Engineer: Which surface of the target, a bacterial DUF2442 domain-containing protein, does this 86-residue minibinder cover?

The target sequence is: MSVIANLIEVRALPDYKLWLHYDDGVVGEVDLSQLVGKGVFKLWNDYRRFEQVVIGPHGELAWGDDIDLCADALYLELSGKRPEEVFASLRTEHVDA

The starting binder is: SMTKLEKIADMIIAMMDAFGFKFVPEELFSSPPSKKILEKFKNGTLTKEDVINLFVNHPEDAKPLLLFLSDKRRKELEEEIKKLKQ

Predicted structure:
Amino acid sequence: MSVIANLIEVRALPDYKLWLHYDDGVVGEVDLSQLVGKGVFKLWNDYRRFEQVVIGPHGELAWGDDIDLCADALYLELSGKRPEEVFASLRTEHVDA
Amino acid sequence: SMTKLEKIADMIIAMMDAFGFKFVPEELFSSPPSKKILEKFKNGTLTKEDVINLFVNHPEDAKPLLLFLSDKRRKELEEEIKKLKQ
């Protein structure tokens, strides 16, 4: 789960891009084309599989059970924030009042 | 067919290739085992086996690689490492 912002909408675009929308208002496109053809991402050689991206039950970007990506990593790409601002594992989400 | 550990390693390497150090600064690869991973990545010689070896034999040094994984995959990784050590 994201600790700063949650992914609330994802859409597959042409050319292996995703449009992403986070609940803090961050929106943008990420280019996943460099993943295509590498290991498990060979499943995306069928573009219909790439288009079937959903937000999984843990907030991840999911393509069935075989491929998922961390939404927090893509948030860093879009927002320009530093890892310690985003990843709860580097800081607790909220320790106390 | 690929094992679960091999799939996890594949995803990490692919994410490093796609995004580089935009969200995982090189400074986090500070220990000798993690610096070896970084060296192999920059040389284009990093393999799934290198990544798996880090998780199995040097888990304290693998934290920067965990940032590429969803919580689902981090849990799966822990389970698979535990199986190897039984």

Analyst: It covers a hydrophobic patch that includes target L35, V40, F41, L69 and A73, along with charged neighbours such as target K38, D68 and E77. The binder's first helix and the loop after it make most of the contacts, with more around the junction of helices 4 and 5. All the structures here, and every judgment of stronger, weaker or unchanged binding, are computed rather than measured.

Engineer: Is the binder's R73Q variant predicted to bind more strongly?

Analyst: No, it appears comparable, so the starting design stays. In helix 5, arginine forms a salt bridge with target D68 and a hydrogen bond to the backbone of target D65. Glutamine gives up both, and binder K7 loses its bridge to target D66. However, glutamine still lies against target D68 and hydrogen-bonds to it, which may compensate.

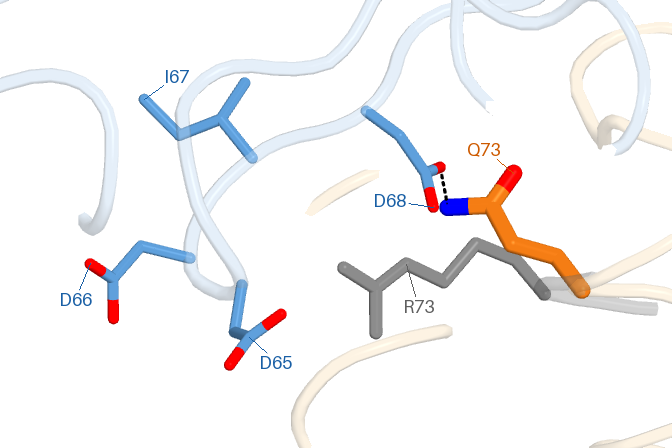
R73Q is shown with the old side chain in gray, the new one in orange, and target D65, D66, I67 and D68 in blue. Dashes in these pictures mark polar contacts in a single prediction; only those that persist from model to model count as bonds in the text.

Engineer: Can you tell me whether K7T+A14L improves or worsens binding?

Analyst: It improves predicted binding and becomes the best design so far. Both changes are in helix 1. Threonine loses lysine's contacts with target V40 and D66, while leucine keeps alanine's contact with target F41 and also reaches target K38. Elsewhere, binder F19 gains target L35 and binder L28 gains target P83. Fuller hydrophobic packing is a plausible cause, though this pair alone cannot assign the credit.

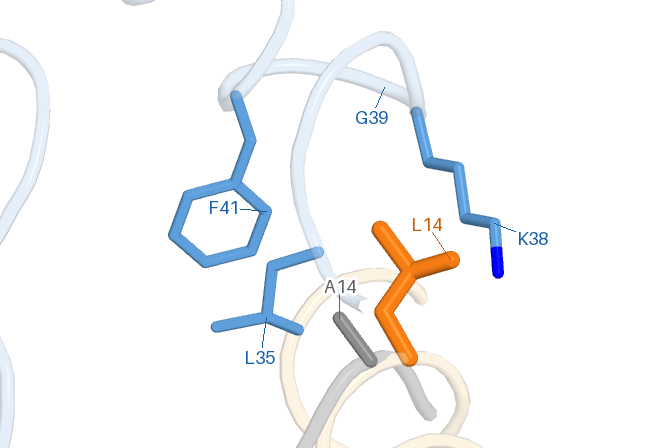
A14L is shown with target L35, K38, G39 and F41.

Engineer: What is the expected affinity change for L14A?

Analyst: A decrease is predicted, so leucine stays. Alanine still touches target F41 but falls short of K38, and binder L28 loses target P83. Because binder T7 is retained, this isolates the leucine's contribution, which probably comes from covering both the aromatic ring and the nonpolar stem of the target's lysine.

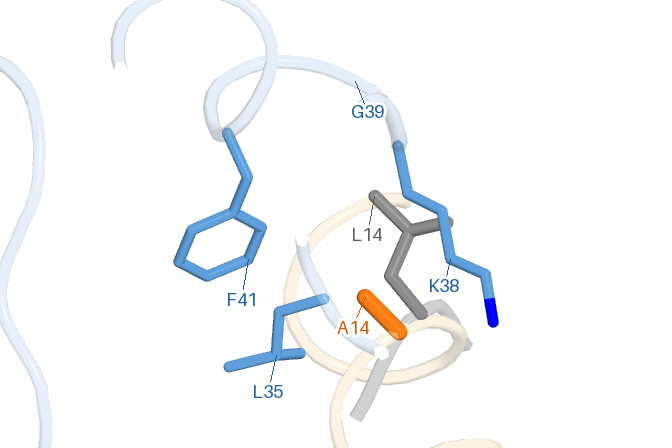
L14A is shown with target L35, K38, G39 and F41.

Engineer: Would F19I bind any differently from the best design so far?

Analyst: Yes, far more weakly in the prediction, so it is dropped. The helix 1 phenylalanine rests against target L32 and L35. With isoleucine, the binder cannot be placed reliably, leaving no new contacts to interpret. A side chain that branches next to the backbone may suit this helical site poorly, or lack the reach.

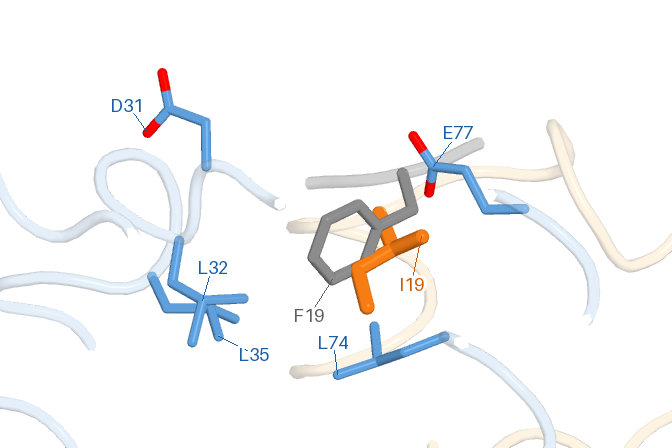
F19I is shown with target D31, L32, L35, L74 and E77.

Engineer: Is K72N predicted to bind the target more strongly?

Analyst: No, it looks comparable and is not kept. This helix 5 lysine only grazes target E60, D65 and D68, and asparagine just brushes D68. Binder R73 moves its backbone hydrogen bond from target D66 to D65. Being near acidic residues apparently earns the lysine little without close pairing.

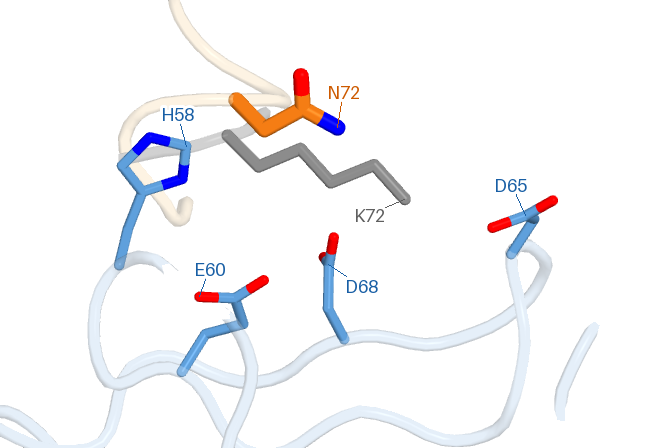
K72N is shown with target H58, E60, D65 and D68.

Engineer: Does K22I+E27A improve or worsen binding?

Analyst: It worsens predicted binding, so neither change is kept. In the loop after helix 1, binder K22 forms a salt bridge with target E77, and binder E27 with target R82. Isoleucine touches target E77 but cannot pair with its charge, and alanine makes no lasting contact. Losing the bridges is the likely cost, though their shares cannot be separated.

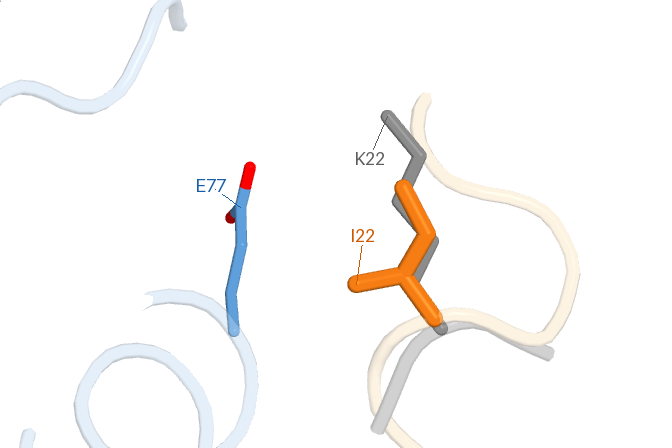
K22I is shown with target E77.

Engineer: What affinity change is expected for D71E?

Analyst: None to speak of, so aspartate stays. Either acid at this helix 5 position only skims target H58, and the extra length seems to find nothing useful.

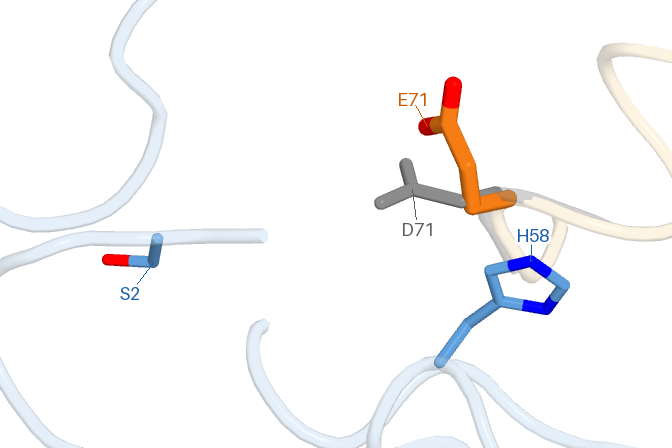
D71E is shown with target S2 and H58.

Engineer: Would L14A+A18F leave the binder holding the target any differently?

Analyst: Yes, more weakly as modelled, and the pair is set aside. In helix 1, binder A18 meets target Q34 and L35; phenylalanine adds target D31 and L32, while position 14 loses target K38. The binder shifts, and its F19 trades target L32 and L35 for A73 and L74. Since L14A is unfavorable alone, A18F may not be harmful itself, but its added contacts do not make up the loss.

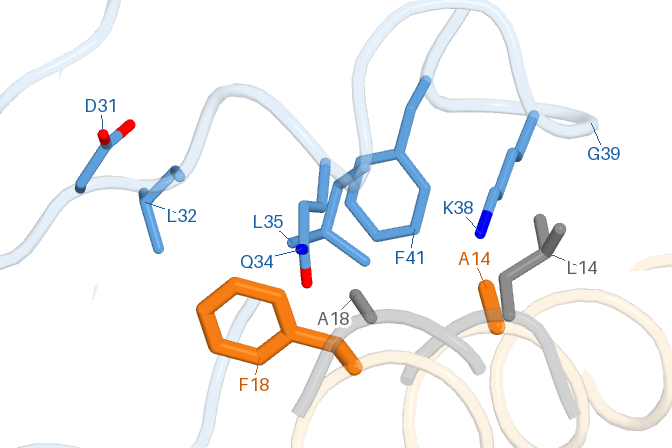
L14A+A18F is shown with target D31, L32, Q34, L35, K38, G39 and F41.

Engineer: Is F19K+E27K predicted to bind more strongly?

Analyst: No, it appears comparable and is not carried forward. Lysine at 19 gives up the ring's contacts with target L32 and L35, but hydrogen-bonds to the backbone of target D31 and forms a salt bridge with target E77. Lysine at 27 puts a like charge beside its former partner, target R82, yet pairs with target E84. The new polar contacts may offset the losses, so position 19 need not be aromatic, at least in this combination.

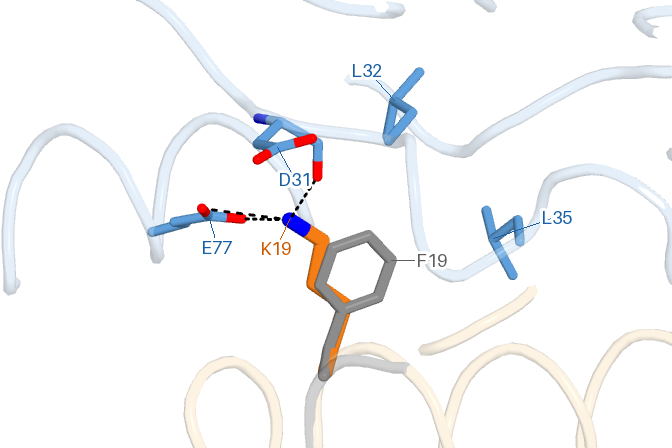
F19K is shown with target D31, L32, L35 and E77.

Engineer: Can you tell me whether S70I+D71L helps or harms binding?

Analyst: It harms predicted binding greatly and is dropped. Binder S70, in the loop before helix 5, hydrogen-bonds to target D68, while binder D71 hardly meets target H58. The variant has no dependable bound arrangement. Replacing a small hydroxyl group with hydrophobic bulk beside an acid could be costly, but either change may contribute.

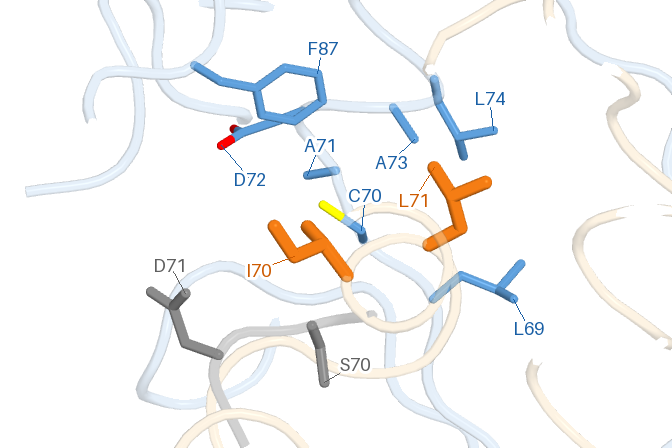
S70I+D71L is laid onto the earlier design's pose, with target L69, C70, A71, D72, A73, L74 and F87.

Engineer: What is the expected affinity change for L14M+R74V?

Analyst: A large predicted decrease, so both are left behind. Methionine keeps leucine's contacts with target K38 and F41 and adds G39, but binder M11 loses target V40. In helix 5, valine loses arginine's faint contacts with target C70 and F87. These modest differences do not explain so large a drop, and neither change can be singled out.

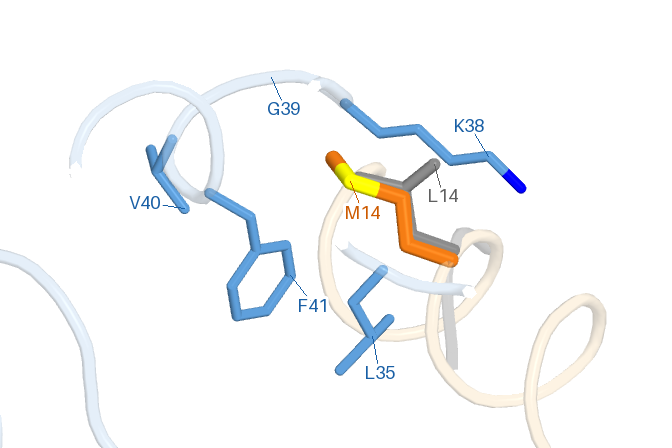
L14M is shown with target L35, K38, G39, V40 and F41.

Engineer: Would F23I bind the target any differently?

Analyst: Yes, more strongly by prediction, making it the best design so far, with K7T and A14L retained. In the loop after helix 1, phenylalanine touches target A73 and L76, whereas isoleucine keeps only A73. Binder F19 exchanges target L35 for E77, and binder L67 gains target P83. The smaller hydrophobic residue may let the surrounding interface settle better.

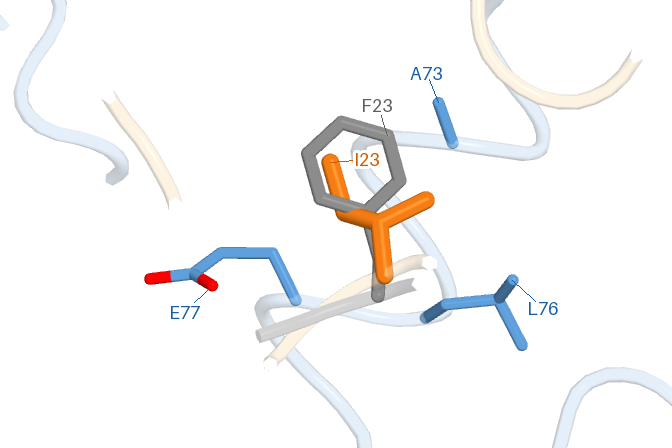
F23I is shown with target A73, L76 and E77.

Engineer: Is S70R predicted to bind more strongly?

Analyst: No, it appears to bind far more weakly, so serine stays. Serine hydrogen-bonds to target D68; with arginine, no trustworthy placement emerges. Although arginine could in principle pair with that acid, there may be room only for a small residue. That would also fit the result for S70I+D71L.

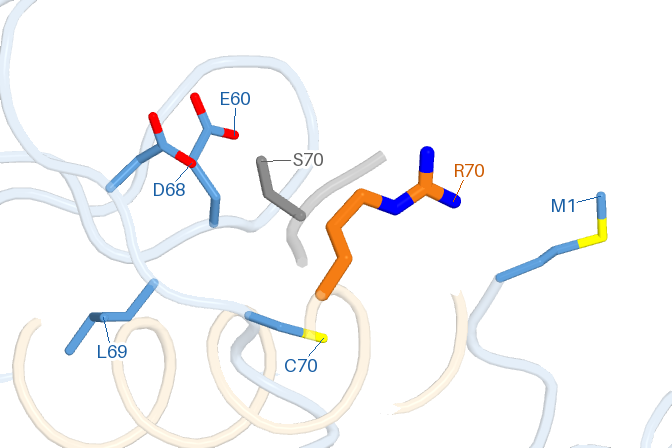
S70R is laid onto the earlier design's pose, with target M1, E60, D68, L69 and C70.

Engineer: Does K22R improve or worsen binding?

Analyst: It improves computed binding and joins the best design so far. Arginine keeps the salt bridge to target E77, though not lysine's packing against it. Binder F19 gains target V30 and binder I23 gains target E77, while binder L67 loses target L90. With the charge unchanged, the benefit may come from arginine's broader tip holding the bridge in a geometry that helps its neighbours fit.

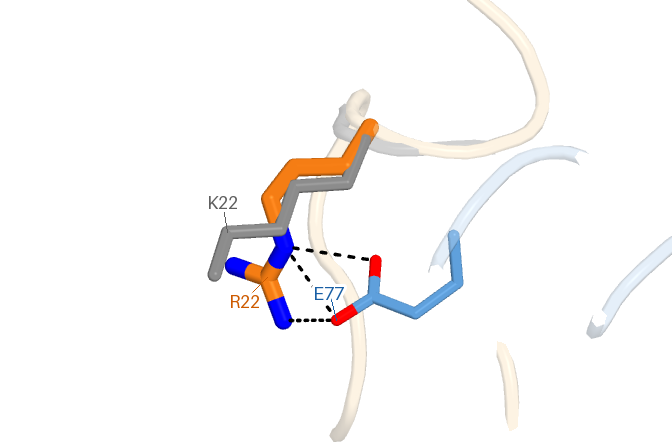
K22R is shown with target E77.

Engineer: What affinity change is expected for I23E+L28Y?

Analyst: A large decrease is predicted, and neither loop change is kept. Glutamate trades isoleucine's packing against target A73 and E77 for L76, and brings a negative charge close to target E77. Tyrosine keeps leucine's contact with target P83 and adds a hydrogen bond to target E84. Binder F19 loses target V30. Charge repulsion is a plausible cause, although the tyrosine's effect is not isolated.

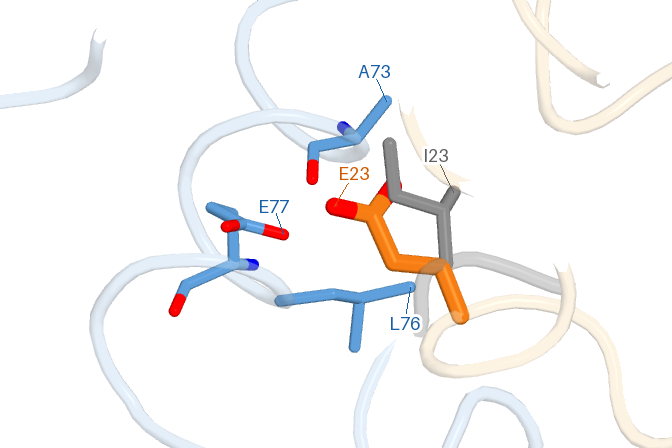
I23E is shown with target A73, L76 and E77.

Engineer: Would L66I bind any differently from the best design so far?

Analyst: No, essentially no differently as modelled, so leucine stays. Neither side chain at this helix 4 position holds a contact with the target. Binder I23 gains target L76 and binder L67 regains target L90, without evident benefit.

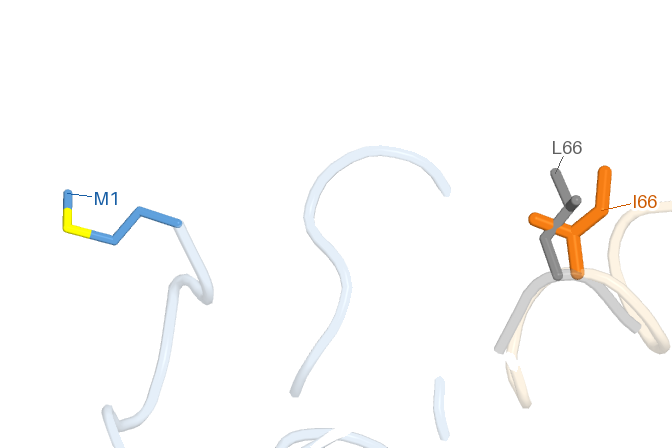
L66I is shown with target M1.

Engineer: On the current design, is D71E predicted to bind more strongly?

Analyst: No, it again appears comparable and is not kept. Aspartate now has no persistent target contact, while glutamate hydrogen-bonds to the backbone of target M1. Chain ends are often mobile, which may make that bond worth little.

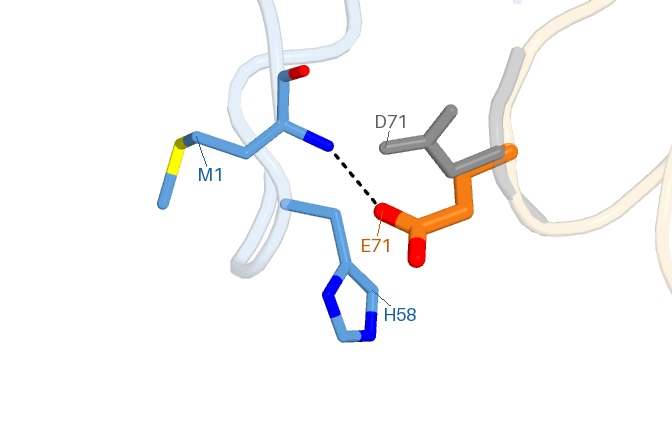
D71E is shown with target M1 and H58.

Engineer: Can you tell me whether I23V improves or worsens binding?

Analyst: It worsens predicted binding, so isoleucine stays. Valine, one carbon smaller, keeps target A73 but loses E77, although binder F19 gains target L74. Taken with the phenylalanine comparison, this suggests a preferred size, with isoleucine between too bulky and too short.

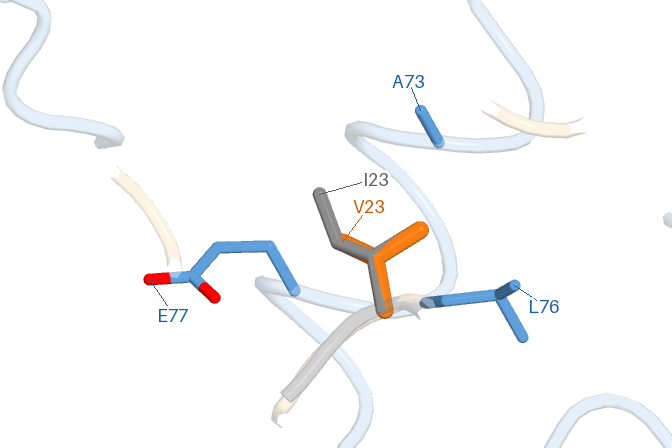
I23V is shown with target A73, L76 and E77.

Engineer: Which design ranks highest overall?

Analyst: The one carrying K7T+A14L+K22R+F23I. It is predicted to bind far better than the start, and its interface is modelled with confidence.

Its sequence is: SMTKLETIADMIILMMDAFGFRIVPEELFSSPPSKKILEKFKNGTLTKEDVINLFVNHPEDAKPLLLFLSDKRRKELEEEIKKLKQ

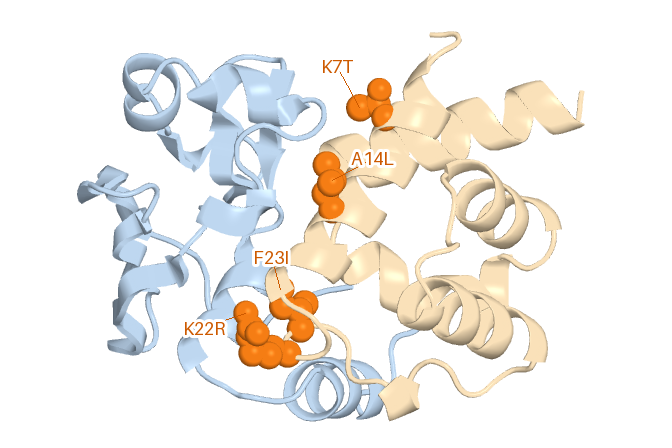
The whole final complex is shown with the target in pale blue, the binder in pale orange, and the side chains that differ from the start as orange spheres.

Engineer: What does this target want from a binder?

Analyst: The predictions favor a hydrophobic face on helix 1, where binder M11, L14, M15, A18 and F19 cover target V30, L32, L35, V40, F41 and L69. Leucine is preferred to alanine at 14. Position 19 accepts phenylalanine, or lysine when accompanied by E27K, but isoleucine is strongly disfavored.

In the following binder loop, they favor arginine at 22 to pair with target E77, and a medium-sized hydrophobic residue, isoleucine, at 23 against target A73. Binder E27 pairs with target R82, while binder P25, L28 and the more distant L67 meet target P83. At target D68, they favor the small, polar binder S70, with a hydrogen-bond donor such as arginine or glutamine at 73. Binder positions 66, 71 and 72 tolerate the mild changes tried.

The predictions argue against bulk at 70, and against phenylalanine or valine in place of isoleucine at 23. With less certainty, because the changes come in pairs, they also warn against an acid beside target E77, removing both loop salt bridges, and combining L14M with R74V.